Design review of a nanobody against a Branchiostoma floridae CUB domain-containing protein

The starting design is a 117-residue nanobody that sits across several strands and a neighbouring loop of its target, a CUB domain-containing protein from Branchiostoma floridae. All structures and changes in binding described here are computed, and none has been confirmed by measurement.

Target: MSSVSCSNPAVLTGSSGNFTSPGYPGNYPNNARCSWLITVNSDKVVVIRFISFNLEYDSQCDYDSLTVHDGTNAAAPVLATLCGTSAGPVSTTGNNAFLLFTTDYSETESGFLATFTAEDPPRK

Starting design: QVQLQESGGGLVQPGGSLRLSCAASGSISRFIFMGWYRQAPGKQRELVAAILDDGTTLYADSVKGRFTISRDNAKNTVYLQMNSLKPEDTAVYYCTALDKEYFERYWGQGTQVTVSS

Here is the predicted structure of the unmutated complex.
Amino acid sequence: MSSVSCSNPAVLTGSSGNFTSPGYPGNYPNNARCSWLITVNSDKVVVIRFISFNLEYDSQCDYDSLTVHDGTNAAAPVLATLCGTSAGPVSTTGNNAFLLFTTDYSETESGFLATFTAEDPPRK
Amino acid sequence: QVQLQESGGGLVQPGGSLRLSCAASGSISRFIFMGWYRQAPGKQRELVAAILDDGTTLYADSVKGRFTISRDNAKNTVYLQMNSLKPEDTAVYYCTALDKEYFERYWGQGTQVTVSS
């Protein structure tokens, strides 16, 4: 399974691909810090969709969360901070998405299976 | 509308084998995800095995090395070969699929697998 990394960003390229939380479909580990950098063709945007999603719920997603950034690293603007049992699609404005998955010391769930596609940007 | 029809469930002794089949009423190339969930009485439904459109397979840790998912695009069918069955594998097994275009999920009606001596 080459779609998951917990030490360095997993680098994903191409017009589409799939990736998962560590251990999927089993529960993700406590104290995880995993990241993905998705880069598609420079004339496209990244659209991320979730085939399944189950992270420990919190109203602020302070415990377990998947954060999607509009760019190449965690300093890029945040598009979404996700937890709970469902997640809608997330679209970037450029050709890069950076995702950061962090979990605290307790309470794990089955995690996520996600897909990305390179899509034409809206308008122009 | 796609329909999913499971078959192959039944009663088997511990250590035995079963092969589940999930026949789709249309082409399975339209799905990004096909797989099997199971639900035992009083428990939550859990993913057992899945196959993605790129051929990637995923397995729950509890079934790795014992279960194998495969597909036959010509027959529009996904199979779950279940070997070395244990009493804890007893559950209703549901076939599921998710289409690429609209992200719409389909479920079969379920087939019972019972592992008991």
């Amino acid at each position: 399974m080459s779609s998951v990394s917990c030490s360095n960003p997993a680098v994903l390229t191409g017009s589409s691909g799939n990736f998962t939380s560590p251990g999927y479909p089993g529960n993700y580990p406590n104290n995880a810090r995993c990241s993905w950098l998705i880069t598609v063709n420079s004339d496209k945007v990244v659209v991320i969709r979730f085939i399944s999603f189950n992270l420990e719920y919190d109203s602020q997603c302070d415990y377990d969360s998947l954060t999607v950034h509009d760019g190449t690293n965690a300093a890029a603007p945040v598009l979404a901070t996700l937890c709970g049992t469902s997640a809608g699609p997330v679209s970037t404005t450029g050709n890069n998405a950076f995702l950061l998955f962090t979990t605290d010391y307790s309470e794990t769930e089955s995690g996520f299976l996600a897909t990305f596609t390179a899509e034409d940007p809206p308008r122009k | 509308q796609v329909q999913l029809q499971e078959s192959g469930g039944g009663l088997v002794q511990p250590g035995g084998s079963l092969r589940l089949s999930c026949a789709a009423s249309g082409s399975i190339s339209r799905f990004i995800f096909m797989g099997w969930y199971r639900q035992a009485p009083g428990k939550q439904r859990e993913l057992v095995a899945a196959i993605l459109d790129d051929g990637t397979t995923l397995y729950a840790d509890s079934v790795k090395g014992r279960f194998t998912i495969s597909r036959d695009n010509a027959k529009n069918t996904v199979y779950l070969q279940m070997n070395s069955l244990k009493p804890e594998d007893t559950a209703v097994y549901y076939c599921t699929a998710l289409d690429k275009e609209y992200f719409e999920r389909y479920w079969g009606q379920g087939t019972q697998v019972t592992v008991s001596s």

Binder I32 and F33 in CDR1 and L98 and F103 in CDR3 gather around target I51, whose backbone forms a hydrogen bond with binder R105. Target L113 meets binder F33 and the CDR2 leucines L52 and L58. At the target's loop, the binder's framework residue L47 covers Y24 and P25. Below, residues belong to the binder unless marked as the target's.

1. Predicted affinity after F33P+L58F+L98V is greatly reduced, and the variant has no reliable pose. F33 spans target I51 and L113 in the starting design, L58 rests on target Y24 and L113, and L98 meets target I51. Proline removes an aromatic face and constrains the backbone, a plausible cause that cannot be separated from the other replacements.

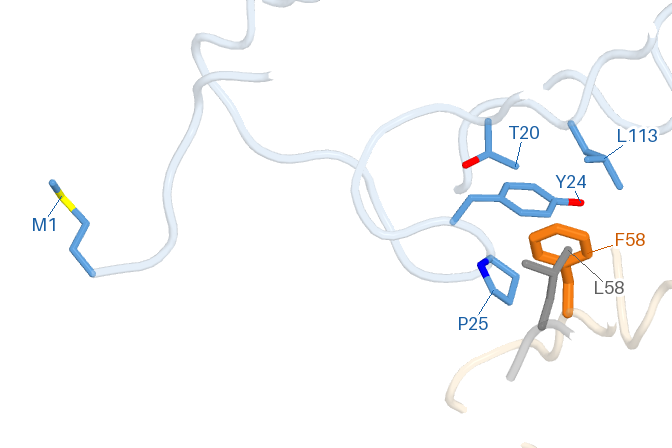
L58F near target Y24, P25 and L113, with the old side chain gray, the new one orange and target residues blue. In every panel, a dashed line is a polar contact in that particular model; only those that persist from model to model count as bonds in the text.

2. Of the running best and the F33Q+F103Y variant, the better predicted binder is the running best, by far. Glutamine puts a polar amide where F33 covers two aliphatic side chains, and tyrosine adds a hydroxyl to the ring lying on target R49, F50, I51 and T115. Burying either group could be costly, but the variant cannot be placed with confidence.

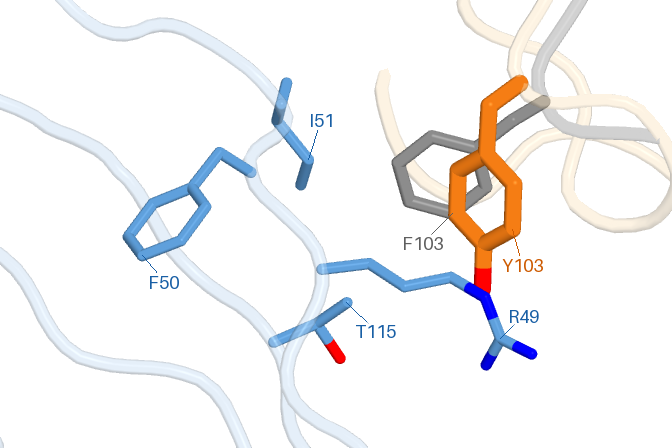
F103Y near target R49, F50, I51 and T115, overlaid on the earlier pose.

3. Once L52R+D54K+R105S is made, the modelled interaction is severely undermined, leaving no dependable pose. Arginine brings charge to where L52 contacts target N18 and L113, lysine reverses the charge of the peripheral D54, and serine is probably too short to keep R105's bond to the target backbone.

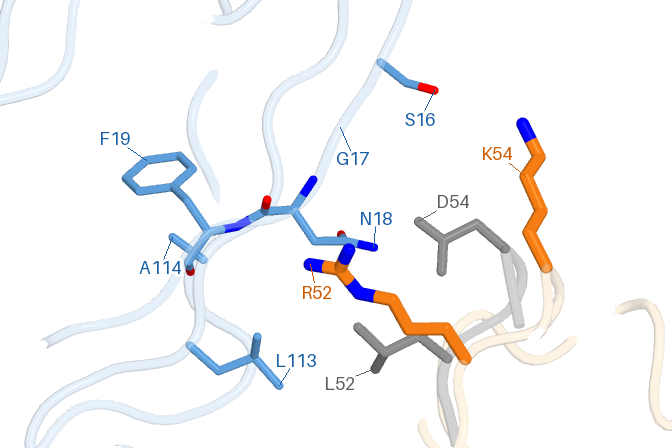
L52R+D54K near target N18 and L113, overlaid on the earlier pose.

4. The thing to know about L98W+F103Y is that it is predicted to weaken the interaction sharply. Both original residues lean on target I51, so enlarging them together may crowd that spot. The new pose is too uncertain to confirm this.

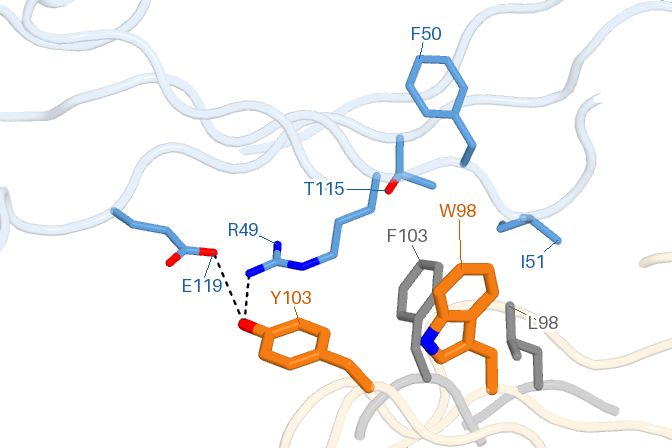
L98W+F103Y near target R49, F50, I51 and T115.

5. D54E+T57F+F103L is predicted to be strongly affinity-reducing, with no convincing placement. D54 only grazes target N18 and T57 has no consistent partner, whereas F103 lies broadly across the target's strands. Losing that flat ring is the likeliest cause, though it is not isolated.

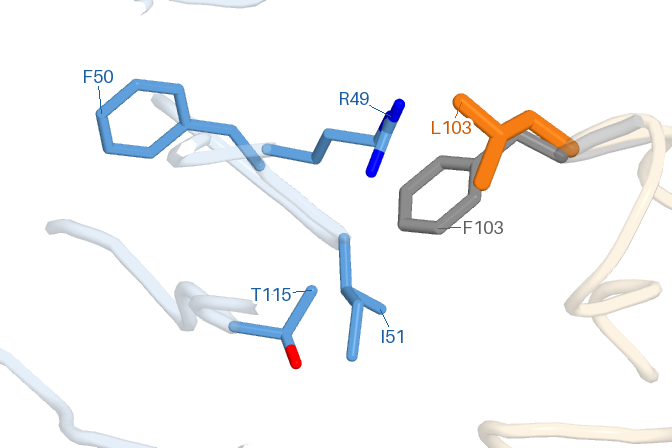
F103L near target R49, F50, I51 and T115, overlaid on the earlier pose.

6. Computed affinity after I32N+F33Y+L52Y falls steeply, and the pose becomes uncertain. The original side chains provide nonpolar cover for target I51, L113 and their neighbours. Each replacement adds a polar group, and the tyrosines add bulk, which may suit this hydrophobic patch poorly.

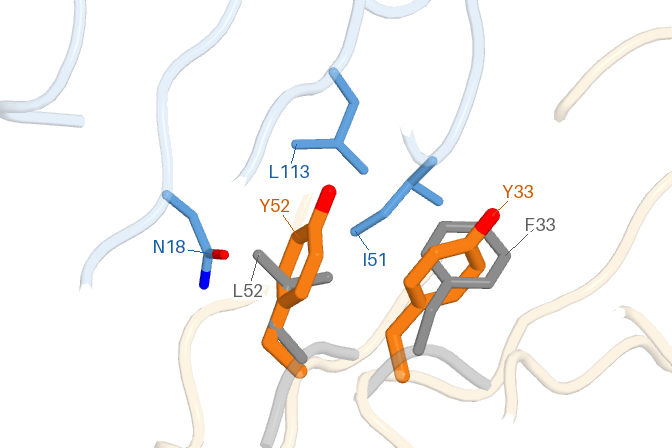
F33Y+L52Y near target N18, I51 and L113, overlaid on the earlier pose.

7. Between the running best and D54F+L58R, the prediction heavily favors the running best. The variant, which finds no clear pose, puts a large hydrophobe at the edge near target N18 and a charge where L58 nestles against target Y24 and L113. Either could be a mismatch.

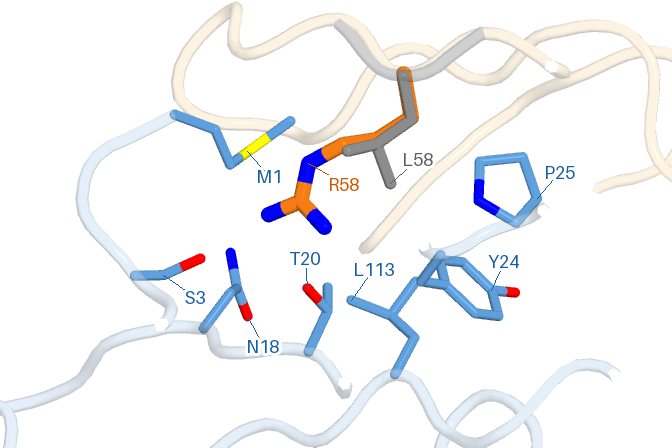
L58R near target Y24, P25 and L113, overlaid on the earlier pose.

8. Once I32V is made, the predicted interaction is strengthened. Valine, one carbon smaller, keeps the contact with target I51 and gives up the one with target T115, while D53 gains a hydrogen bond to target N18. The smaller side chain may let the binder settle more comfortably. I32V is carried forward.

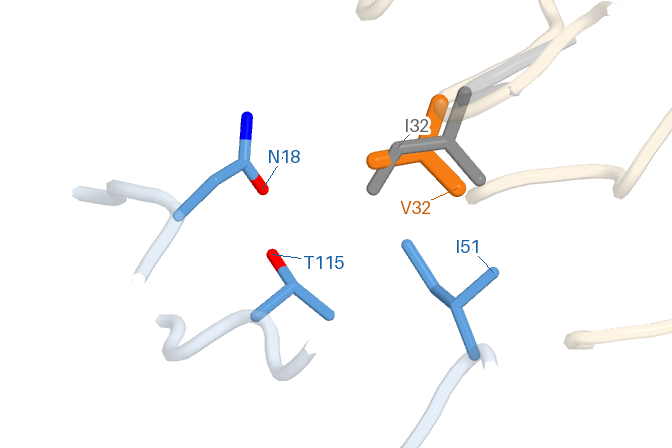
I32V with target N18, I51 and T115.

9. D53E+D54E+Y59K is expected to weaken the interaction greatly, and yields no trustworthy pose. Both aspartates hydrogen-bond to target N18 in the running best, and Y59 brushes target P25. The longer glutamates may overshoot their partner, although the lysine could also contribute.

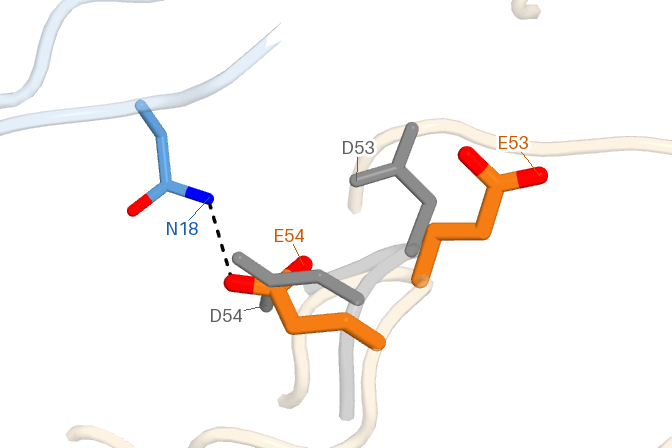
D53E+D54E beside target N18.

10. F103Y alone is computed to be strongly affinity-reducing. F103 contacts target R49, F50, I51 and T115, and adding just a hydroxyl leaves the pose unresolved. In these surroundings, the ring may be unable to position that group favorably.

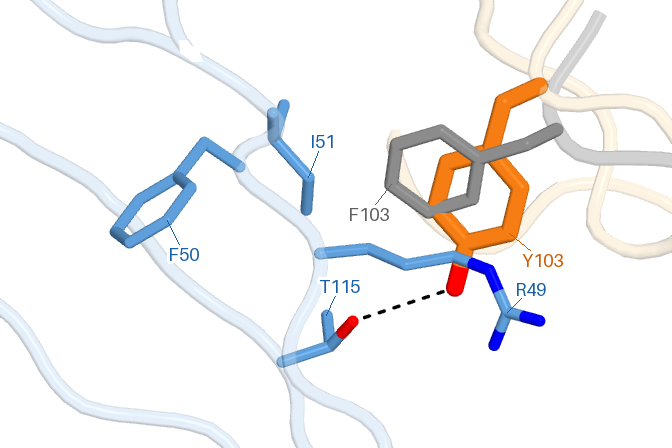
F103Y beside target R49, F50, I51 and T115.

11. Predicted affinity after D53S+F103Y is reduced. Serine loses D53's bond to target N18, while Y103 stays on target R49, F50 and I51 and hydrogen-bonds to target T115. The loss is milder than with F103Y alone, suggesting that S53 makes the tyrosine easier to accommodate, though the contacts do not show how.

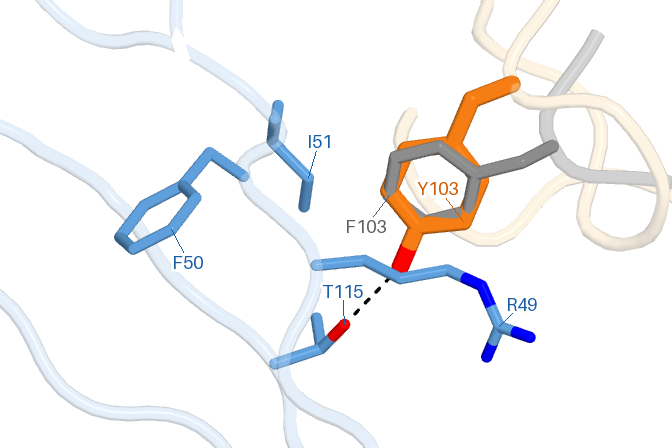
F103Y with target R49, F50, I51 and T115.

12. Of the running best and L52F+F103S, the running best is much the better predicted binder. Serine removes the ring covering target R49 through I51, and phenylalanine adds bulk where L52 meets target N18 and L113. Lost packing is a likely cause, but there is no firm pose to inspect.

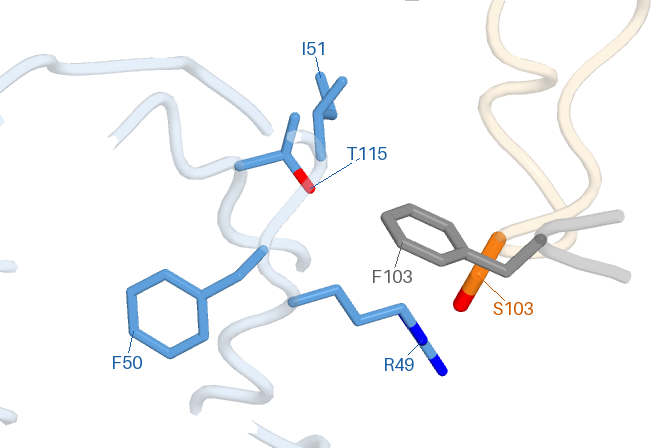
F103S near target R49, F50, I51 and T115.

13. Once D53S+L98I+Y102N is made, the modelled interaction is strengthened. Position 53 loses its bond to target N18, isoleucine contacts target I51 as leucine does, and neither residue at 102 engages the target consistently. These contacts do not explain the gain. All three replacements join I32V in the running best.

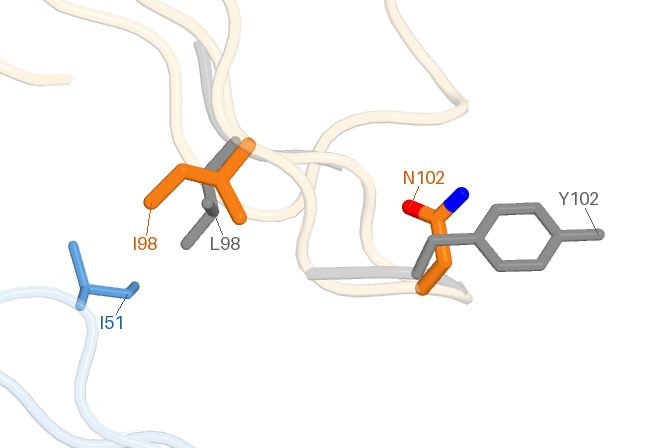
L98I+Y102N with target I51.

14. The point about D54N is that it weakens the predicted interaction. Aspartate and asparagine both merely skim target N18, so the contacts offer no explanation. Since their shapes are similar, the negative charge may matter.

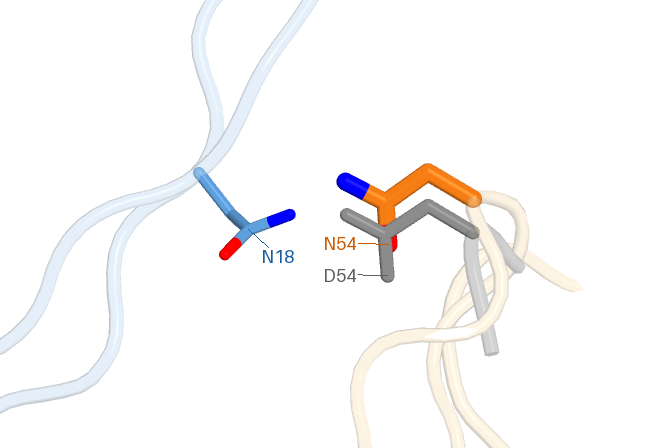
D54N beside target N18.

15. F33P+L58D is predicted to be severely affinity-reducing, with no credible placement. Proline takes away the ring over target I51 and L113, and aspartate substitutes a short, charged group for the leucine against target Y24 and L113. Both probably erode hydrophobic contact.

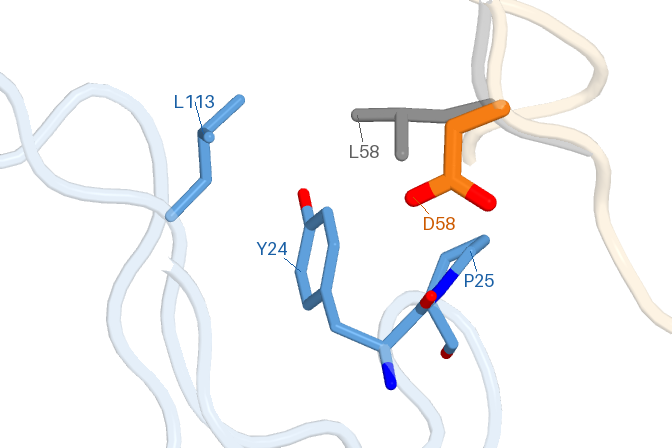
L58D near target Y24, P25 and L113, overlaid on the earlier pose.

16. Predicted affinity after I98V+F103Y is greatly improved, and both replacements are kept. Valine retreats to a glancing contact with target I51. Y103 retains phenylalanine's packing against target R49, F50 and I51 and adds a hydrogen bond to target T115, while R105 gains one to target S52. The tyrosine's bond also appears in variant 11, so it is not sufficient by itself. A smaller residue at 98, with S53 and N102 already present, may give CDR3 room to use it.

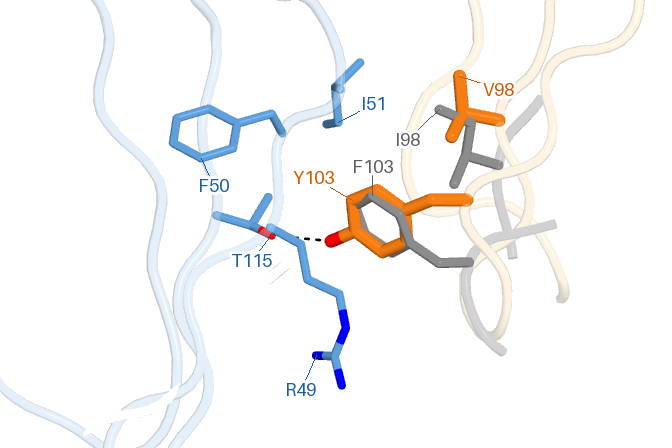
I98V+F103Y near target R49, F50, I51 and T115.

The best design overall is variant 16, which carries I32V+D53S+L98V+Y102N+F103Y relative to the start. It is predicted to bind far better than the starting design, with a confidently modelled interface.

Final design: QVQLQESGGGLVQPGGSLRLSCAASGSISRFVFMGWYRQAPGKQRELVAAILSDGTTLYADSVKGRFTISRDNAKNTVYLQMNSLKPEDTAVYYCTAVDKENYERYWGQGTQVTVSS

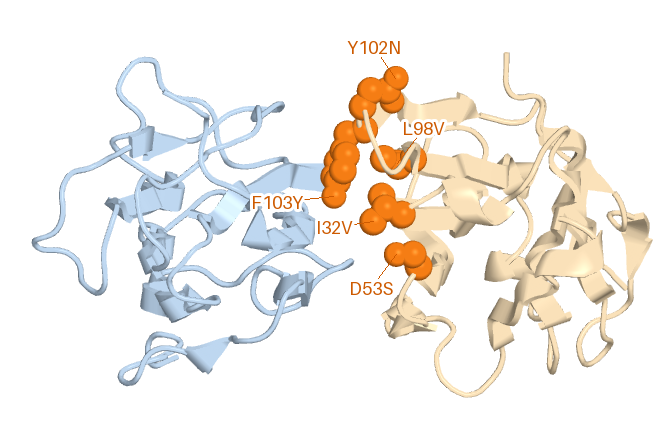
The final complex, with the target pale blue, the binder pale orange and side chains that differ from the start as orange spheres.

The predictions favor a binder that keeps hydrophobic cover over target I51, L113, Y24 and P25. That means an aromatic F33, a compact valine at 32, and leucines at 52, 58 and 47, the last of which is never varied. Polar contacts border this patch: D54, preferred to asparagine, bonds to target N18 in the final design, and the long R105 reaches both target S52 and the backbone of target I51.

At 103 the predictions favor an aromatic ring. Tyrosine is part of a gain only alongside V98, S53 and N102, so these are best kept together. Variants that put charge or proline into the hydrophobic patch, enlarge 52 or 98, or remove the ring at 103 all fare badly in the models. Such changes are best avoided, although each is seen only in combination with others.